User: The target is the bacterial flagellar protein FlbD.

Target sequence: MILLTRINGEAFALNPDLIERVEETPDTHITLVDGKHLMVTESLNDVIDAIRRDRATVLALASEVADEVIAADDPEDPNVVPLTTRR

Starting binder sequence: PLSFLPIRFTIGDYDIFVEADEYQSDYYPNLVAYVTRGGETRRFGIIVTKDASFEEIREAVLLLIRQ

The two are predicted to dock like this:
């Protein structure tokens, strides 16, 4: 999820997978996959950076899980459970 | 689908209510979050894919609160 601000000042969260394209002419204009247009206060570079950071977070979490399995010398620990099942 | 909406939950001192917005799209749901703390309510938009999980929506609310 990325955090953006409409030109009227309202904050919103957007899944970046829904973005078809981003243009700056000179206002930043996001076109979504259904053809809807959003005008945001962030610059084109700011939107690109937000998308890159979101992707980096997903990749870092995936790498952390893989490293945890290897570092633990435990191929799969059934005791590593969600908090809702730990008693 | 987002069959678990509408939903209420808490994050710290914040009361959260999330429901589908009145917008209709075949591609993605538009959601609205009402975030209440100390008797004051703020309204935020959340735009997700149609297969979004509760955790993705909860993380969106966390982003909005931390501003």
């Amino acid at each position: 999820m990325i955090l953006l601000t409409r030109i009227n000042g309202e904050a919103f969260a957007l899944n970046p997978d829904l973005i078809e394209r981003v243009e700056e002419t000179p206002d930043t204009h996001i076109t979504l996959v259904d053809g809807k247009h959003l005008m945001v206060t962030e610059s084109l570079n700011d939107v690109i950076d937000a998308i890159r950071r979101d992707r980096a977070t997903v990749l870092a979490l995936a790498s952390e899980v893989a490293d945890e399995v290897i570092a633990a010398d435990d191929p799969e620990d059934p005791n590593v459970v969600p908090l809702t099942t730990r008693r | 689908p987002l069959s678990f909406l509408p939903i209420r939950f808490t994050i710290g001192d914040y009361d959260i209510f999330v429901e589908a917005d009145e917008y209709q799209s075949d591609y993605y749901p538009n959601l609205v979050a009402y975030v209440t703390r100390g008797g004051e309510t703020r309204r935020f938009g959340i735009i997700v894919t149609k297969d979004a999980s509760f955790e993705e929506i909860r993380e969106a609310v966390l982003l909005l609160i931390r501003q």

All structures and outcomes discussed here are computed predictions, plausible but not confirmed by measurement.

Suppose the binder has valine in place of Ile47 in the first trial. Does it become a poorer binder?

Expert: Yes, it is predicted to be a poorer one, so Ile47 stays. This residue sits on the binder's fourth strand, where its backbone hydrogen-bonds to target Ala13 and Asn15 and its side chain rests against target Phe12 and Leu14. Valine, one carbon smaller, keeps the backbone bonds and Leu14 but loses Phe12, which probably leaves this hydrophobic patch less well filled.

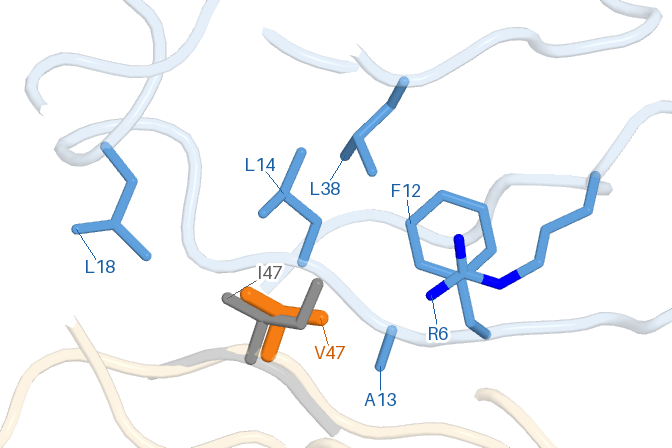
Valine in place of binder Ile47, with the old side chain gray, the new one orange and target residues, including Phe12, Ala13 and Leu14, blue. The close-ups each come from a single predicted structure, whose polar contacts are dashed; the description keeps to bonds found in a majority of the models.

User: What would you expect valine in place of Glu56 to do to binding strength, if anything?

Expert: Probably nothing, and the change is not kept. On the binder's helix, valine still touches target Met1 but cannot make glutamate's hydrogen bond to target Asn15. Elsewhere, binder Arg43 gains a salt bridge to target Glu10, and binder Gly45 a backbone hydrogen bond to target Ala11, which may offset the loss.

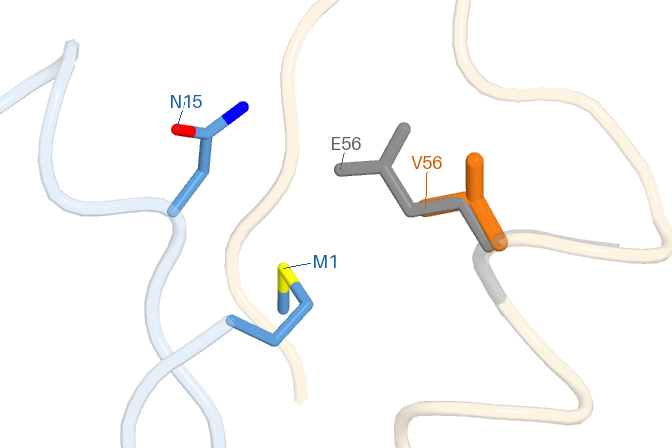
Valine in place of binder Glu56, with target Met1 and Asn15.

User: Is tyrosine in place of Phe44 harmful or helpful to the complex?

Expert: Helpful, in the prediction, and this becomes the best design so far. Either ring lies against target Ala11 from the fourth strand, and the added hydroxyl shows no hydrogen bond to the target. Binder Leu64 gains a contact with target Ala13, so a subtle shift in packing may be responsible.

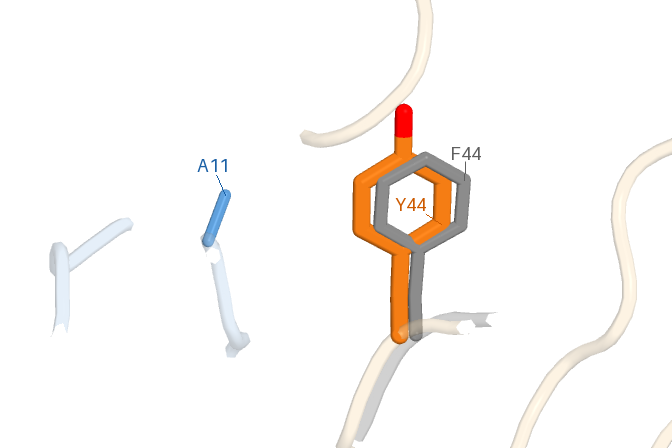
Tyrosine in place of binder Phe44, with target Ala11.

User: Suppose that design has lysine in place of Ser25, tyrosine in place of Asn30 and glycine in place of Leu63. Does it bind less well?

Expert: No, it is expected to bind about as well, and the changes are set aside. Lysine loses the loop serine's hydrogen bond to target Asp34. On the third strand, where asparagine only grazes target Lys36, tyrosine meets target Leu32 and Lys36 and hydrogen-bonds to Asp34. Glycine gives up leucine's contact with target Met1 and just brushes Leu3, while binder Ile46 gains target Ala13. These gains and losses may cancel.

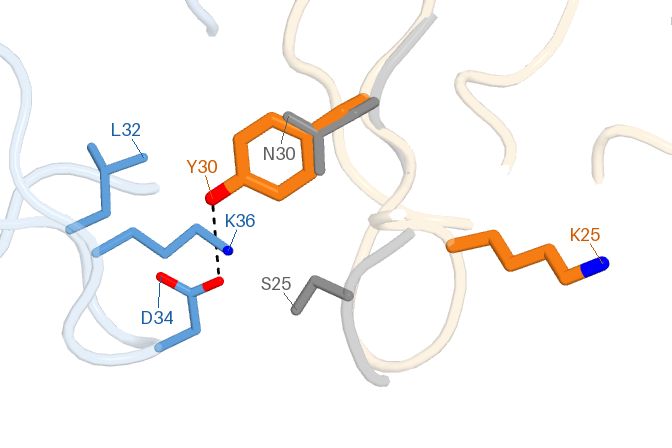
Tyrosine in place of binder Asn30 and lysine in place of Ser25, with target Leu32, Asp34 and Lys36.

User: With Tyr44 present, what should valine in place of Ile47 do to binding?

Expert: Probably weaken it, so isoleucine remains. Valine again holds the backbone hydrogen bonds and target Leu14 while losing target Phe12. The binder's Tyr44 does not appear to make the smaller side chain acceptable.

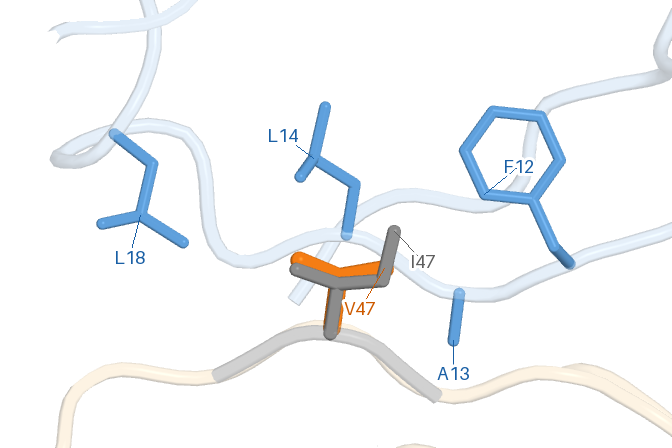
Valine in place of binder Ile47, with the old binder laid onto the new pose beside target Phe12, Ala13, Leu14 and Leu18.

User: Does tryptophan in place of Tyr27 harm or help the complex?

Expert: Neither; it is modelled as roughly neutral and is not adopted. The loop tyrosine leans on target Asp34, and the larger tryptophan reaches Val33 as well, but the added contact brings no clear benefit.

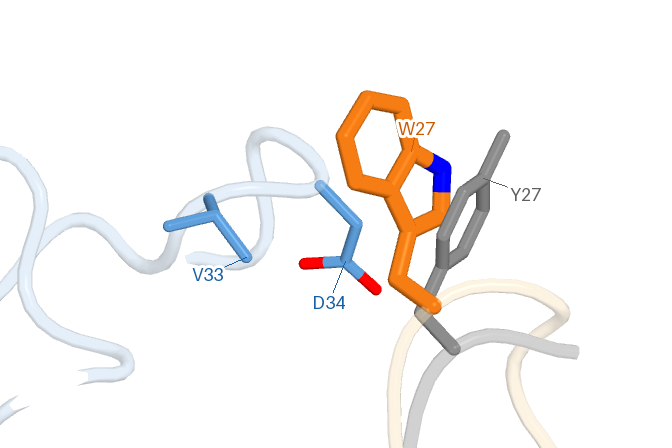
Tryptophan in place of binder Tyr27, with target Val33 and Asp34.

User: Suppose there is asparagine in place of Ile47. Is the binder poorer for it?

Expert: Yes, predicted binding is poorer, and Ile47 stays. Like valine, asparagine retains the backbone bonds and target Leu14 but loses Phe12, and its polar amide probably suits this greasy patch poorly. Binder Leu63 gains target Ile2, but binder Glu59 comes near target Asp54, where the negative charges may repel.

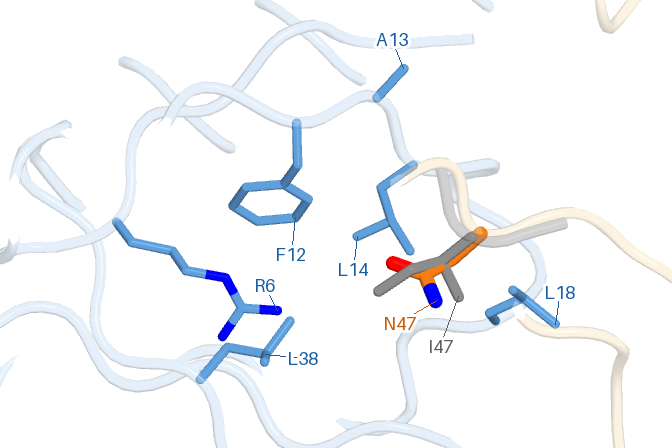
Asparagine in place of binder Ile47, with target residues including Phe12, Ala13 and Leu14.

User: How would you expect glutamine in place of Pro1, phenylalanine in place of Ala20 and leucine in place of Tyr27 to affect binding?

Expert: They probably strengthen it, and all join Tyr44 in the best design so far. Leucine keeps the loop against target Asp34 and adds a hydrophobic contact with Val33. Binder positions 1, at the chain's start, and 20, on the second strand, have no lasting target contact before or after. Since tryptophan also reaches Val33 without a gain, that contact alone is not an explanation, and no single change can take the credit.

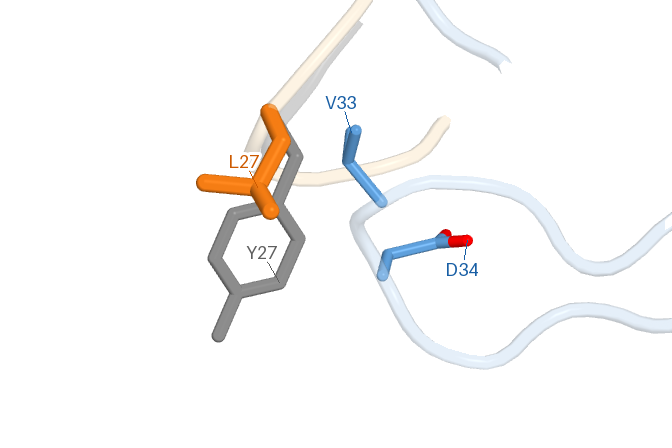
Leucine in place of binder Tyr27, with target Val33 and Asp34.

User: Are alanine in place of Val32, arginine in place of Glu55 and valine in place of Ile57 harmful or helpful together?

Expert: Harmful, by prediction, so they are dropped. Neither position 32 on the binder's third strand nor 55 and 57 on its helix hold onto the target in either version. The links from binder Arg43 to target Glu10 and binder Gly45 to target Ala11 appear, so the contacts do not explain the decline. The smaller alanine and valine might loosen the binder's own fold.

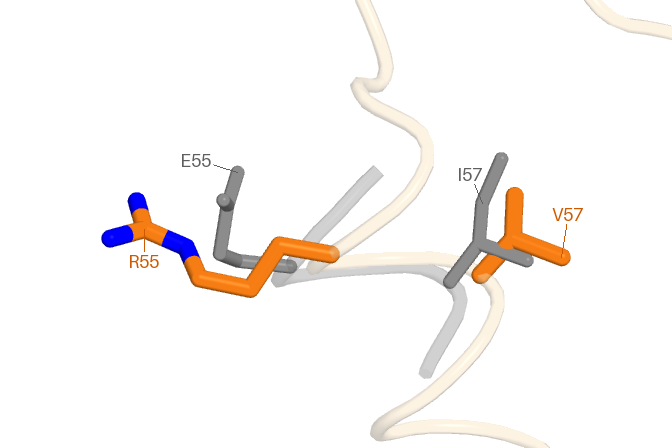
Arginine in place of binder Glu55 and valine in place of Ile57, with no target residue near enough to draw.

User: Suppose a trial puts glutamine in place of Ser25, glutamate in place of Ile46 and isoleucine in place of Leu63. Does binding suffer?

Expert: Yes, it is predicted to be far poorer, and none is kept. Beforehand, binder Ser25 hydrogen-bonds to target Asp34, Ile46 skims target Met1 and Ala13, and Leu63 rests on target Met1. Afterwards the binder cannot be placed reliably, so its contacts are unknown. A charge in the strand that pairs with the target is a plausible cause, but is not tested alone.

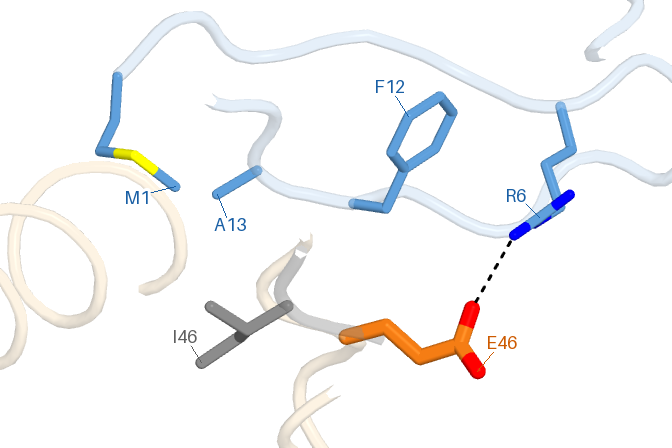
Glutamate in place of binder Ile46, with target Met1, Arg6, Phe12 and Ala13.

User: What do you expect for binding with leucine in place of Tyr28, phenylalanine in place of Ile46 and valine in place of Ala60?

Expert: Probably a large weakening, so the best design so far stands. The binder's loop residue Tyr28 normally nestles against target Leu18, Leu32, Val33 and Asp34 and hydrogen-bonds to Asp34, while binder Ile46 and Ala60 lie by target Met1. The variant has no trustworthy bound arrangement. Leucine lacks tyrosine's ring and hydroxyl, and the other changes may crowd the interface, but their effects cannot be separated.

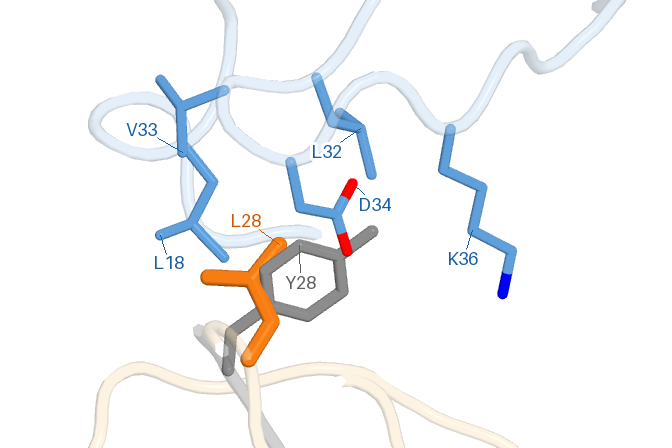
Leucine in place of binder Tyr28, with target Leu18, Leu32, Val33, Asp34 and Lys36.

User: Is arginine in place of Glu40 harmful or helpful?

Expert: Neither; the computed effect is roughly neutral, and Glu40 stays. This fourth-strand position makes no stable target contact with either charge, which probably explains the indifference. Binder Ile46 settles against target Ala13 without evident benefit.

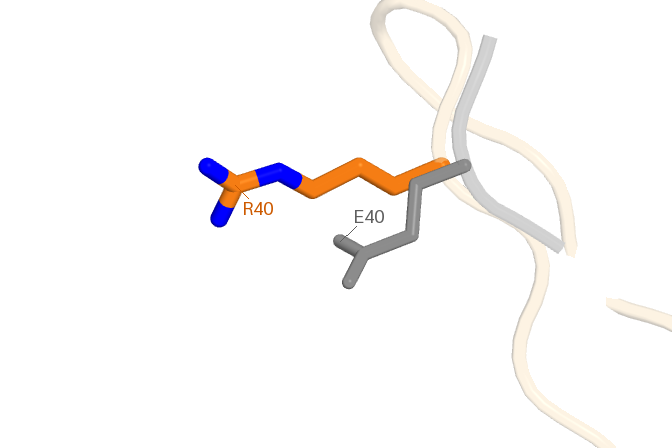
Arginine in place of binder Glu40, with no target residue near enough to draw.

User: Suppose the design that now carries Leu27 has valine in place of Ile47. Is it a poorer binder?

Expert: Yes, it is modelled as poorer, and isoleucine is retained. Once more the backbone bonds and target Leu14 contact survive while Phe12 is lost. The same result in different backgrounds suggests that isoleucine's reach matters.

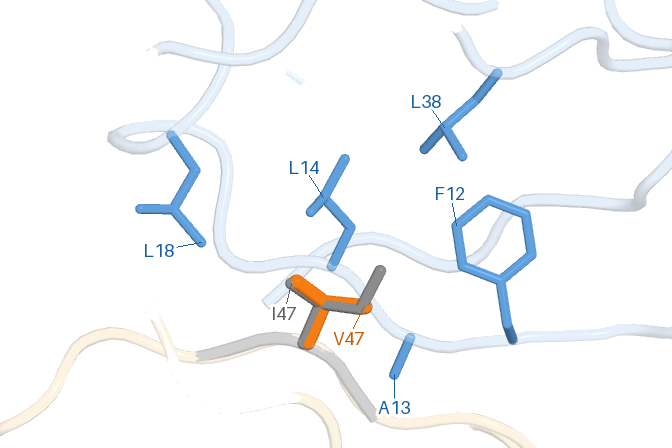
Valine in place of binder Ile47, with target Phe12, Ala13, Leu14, Leu18 and Leu38.

User: What should tryptophan in place of Tyr28, phenylalanine in place of Leu63 and serine in place of Gln67 do to binding?

Expert: Probably weaken it greatly, so they are discarded. Tryptophan touches target Asp34 and Lys36 but loses Leu18, Leu32, Val33 and the Asp34 hydrogen bond. At the binder's end, serine scarcely reaches glutamine's partner, target Leu3. Binder Glu56 also loses target Met1 and Asn15, and binder Leu64 loses target Leu3.

Phenylalanine does extend from target Met1 to Ile2, Leu3 and Ala13, and binder Arg43, Gly45 and Ile47 gain target Glu10, Ala11 and Leu38, respectively. Losing tyrosine's fit may outweigh all this, though the trial does not isolate it.

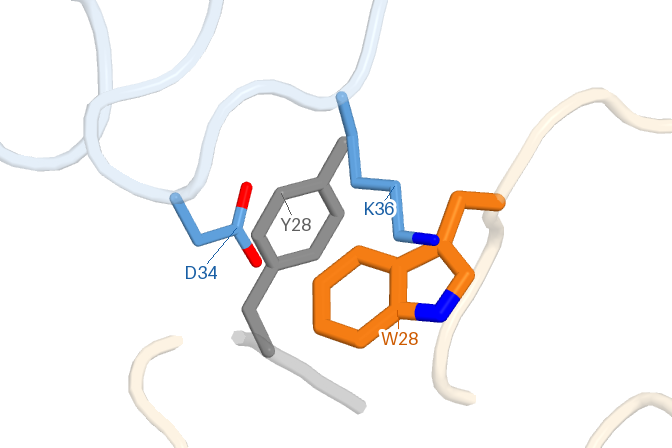
Tryptophan in place of binder Tyr28, with the old binder laid onto the new pose beside target Asp34 and Lys36.

User: Do valine in place of Ile16, serine in place of Pro29 and alanine in place of Val35 harm or help the complex?

Expert: They are predicted to help, and are carried into the best design so far. These second- and third-strand positions have no persistent target contact before or after, so the effect is probably indirect. Binder Tyr23 gains a hydrogen bond to target Asp34, Arg43 the salt bridge to target Glu10, and Gly45 the backbone bond to target Ala11. In exchange, binder Tyr28 leaves target Val33, Thr49 leaves target Leu18, and Glu56 loses its bond to target Asn15. Together the changes may seat the binder differently.

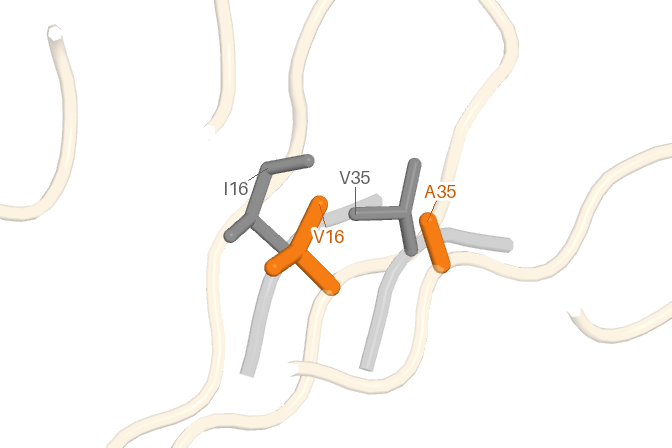
Valine in place of binder Ile16 and alanine in place of Val35, with no target residue near enough to draw.

User: Suppose it also has leucine in place of Glu56, methionine in place of Leu63 and lysine in place of Gln67. Does it bind more poorly?

Expert: No, predicted binding is about as good as before, and the changes are not kept. Leucine rests on target Met1, where glutamate now only grazes Met1 and Asn15. Methionine keeps Leu63's current partner, target Leu3, and lysine touches target Ala11 as well as Leu3. The extra packing seems to add little.

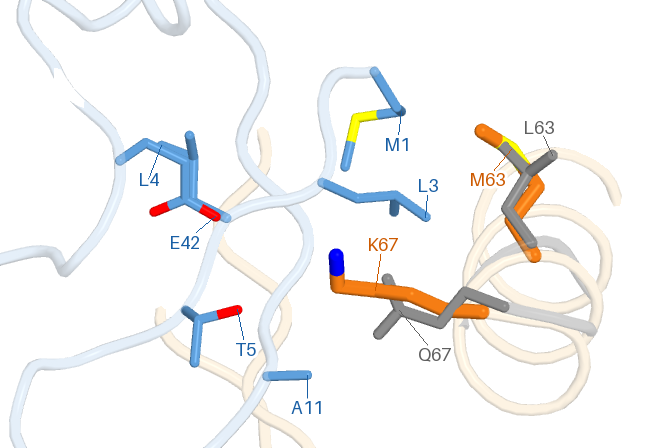
Lysine in place of binder Gln67 and methionine in place of Leu63, with target residues including Met1, Leu3 and Ala11.

User: What, if anything, would methionine in place of Glu56 do to binding strength?

Expert: Probably nothing, so Glu56 remains. Glutamate's contact with target Met1 and Asn15 is already faint, and methionine finds no steady partner, so little appears to be at stake.

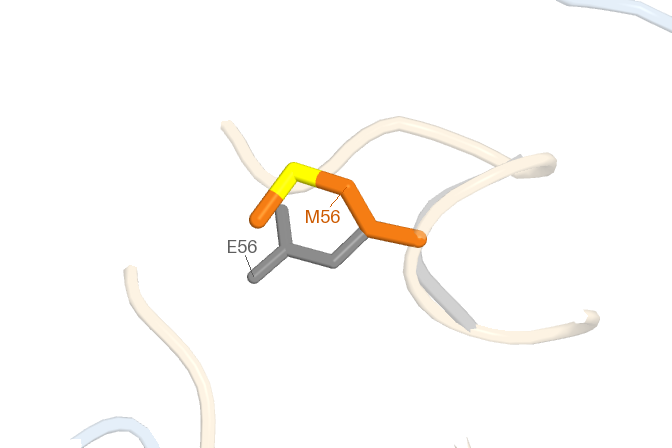
Methionine in place of binder Glu56, with the old binder laid onto the new pose and no target residue near enough to draw.

User: Which design is best overall, and what does this target want from a binder?

Expert: The best carries Gln1, Val16, Phe20, Leu27, Ser29, Ala35 and Tyr44. It is predicted to be far better than the starting binder, with a confidently modelled interface.

Its sequence is: QLSFLPIRFTIGDYDVFVEFDEYQSDLYSNLVAYATRGGETRRYGIIVTKDASFEEIREAVLLLIRQ

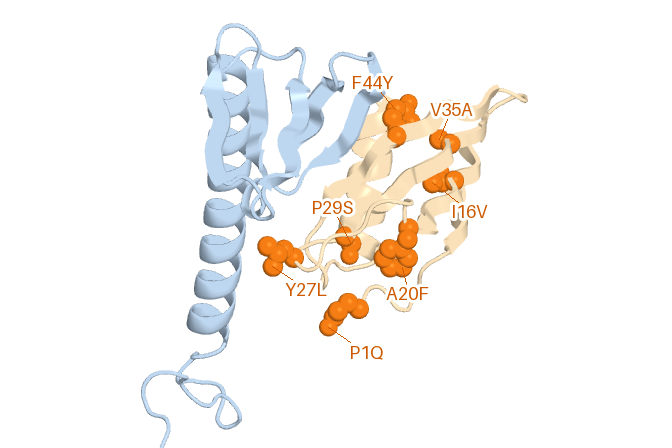
The whole final complex, with the target pale blue, the binder pale orange and side chains that differ from the start as orange spheres.

The predictions favor a binder strand whose Gly45 and Ile47 pair with the backbone of target Ala11, Ala13 and Asn15. Position 47 needs enough hydrophobic reach to cover target Phe12 as well as Leu14, tyrosine is preferred to phenylalanine at 44, and Arg43 offers a positive charge to target Glu10.

They also favor hydroxyl-bearing loop residues, Tyr23, Ser25 and Tyr28, that hydrogen-bond to target Asp34, with Tyr28's ring against target Leu18 and Leu32 and binder Leu27 beside target Val33. Hydrophobic binder Val48, Leu63 and Leu64 cover the surface around target Met1, Leu3 and Phe12, whereas binder position 56 tolerates varied side chains.

The clearest thing to avoid is a smaller or polar residue at binder position 47. Replacing Tyr28 or putting charge or bulk at 46 also looks risky, though that evidence comes only from combined changes. Changes away from the interface can help or harm, and added contacts alone do not ensure stronger predicted binding.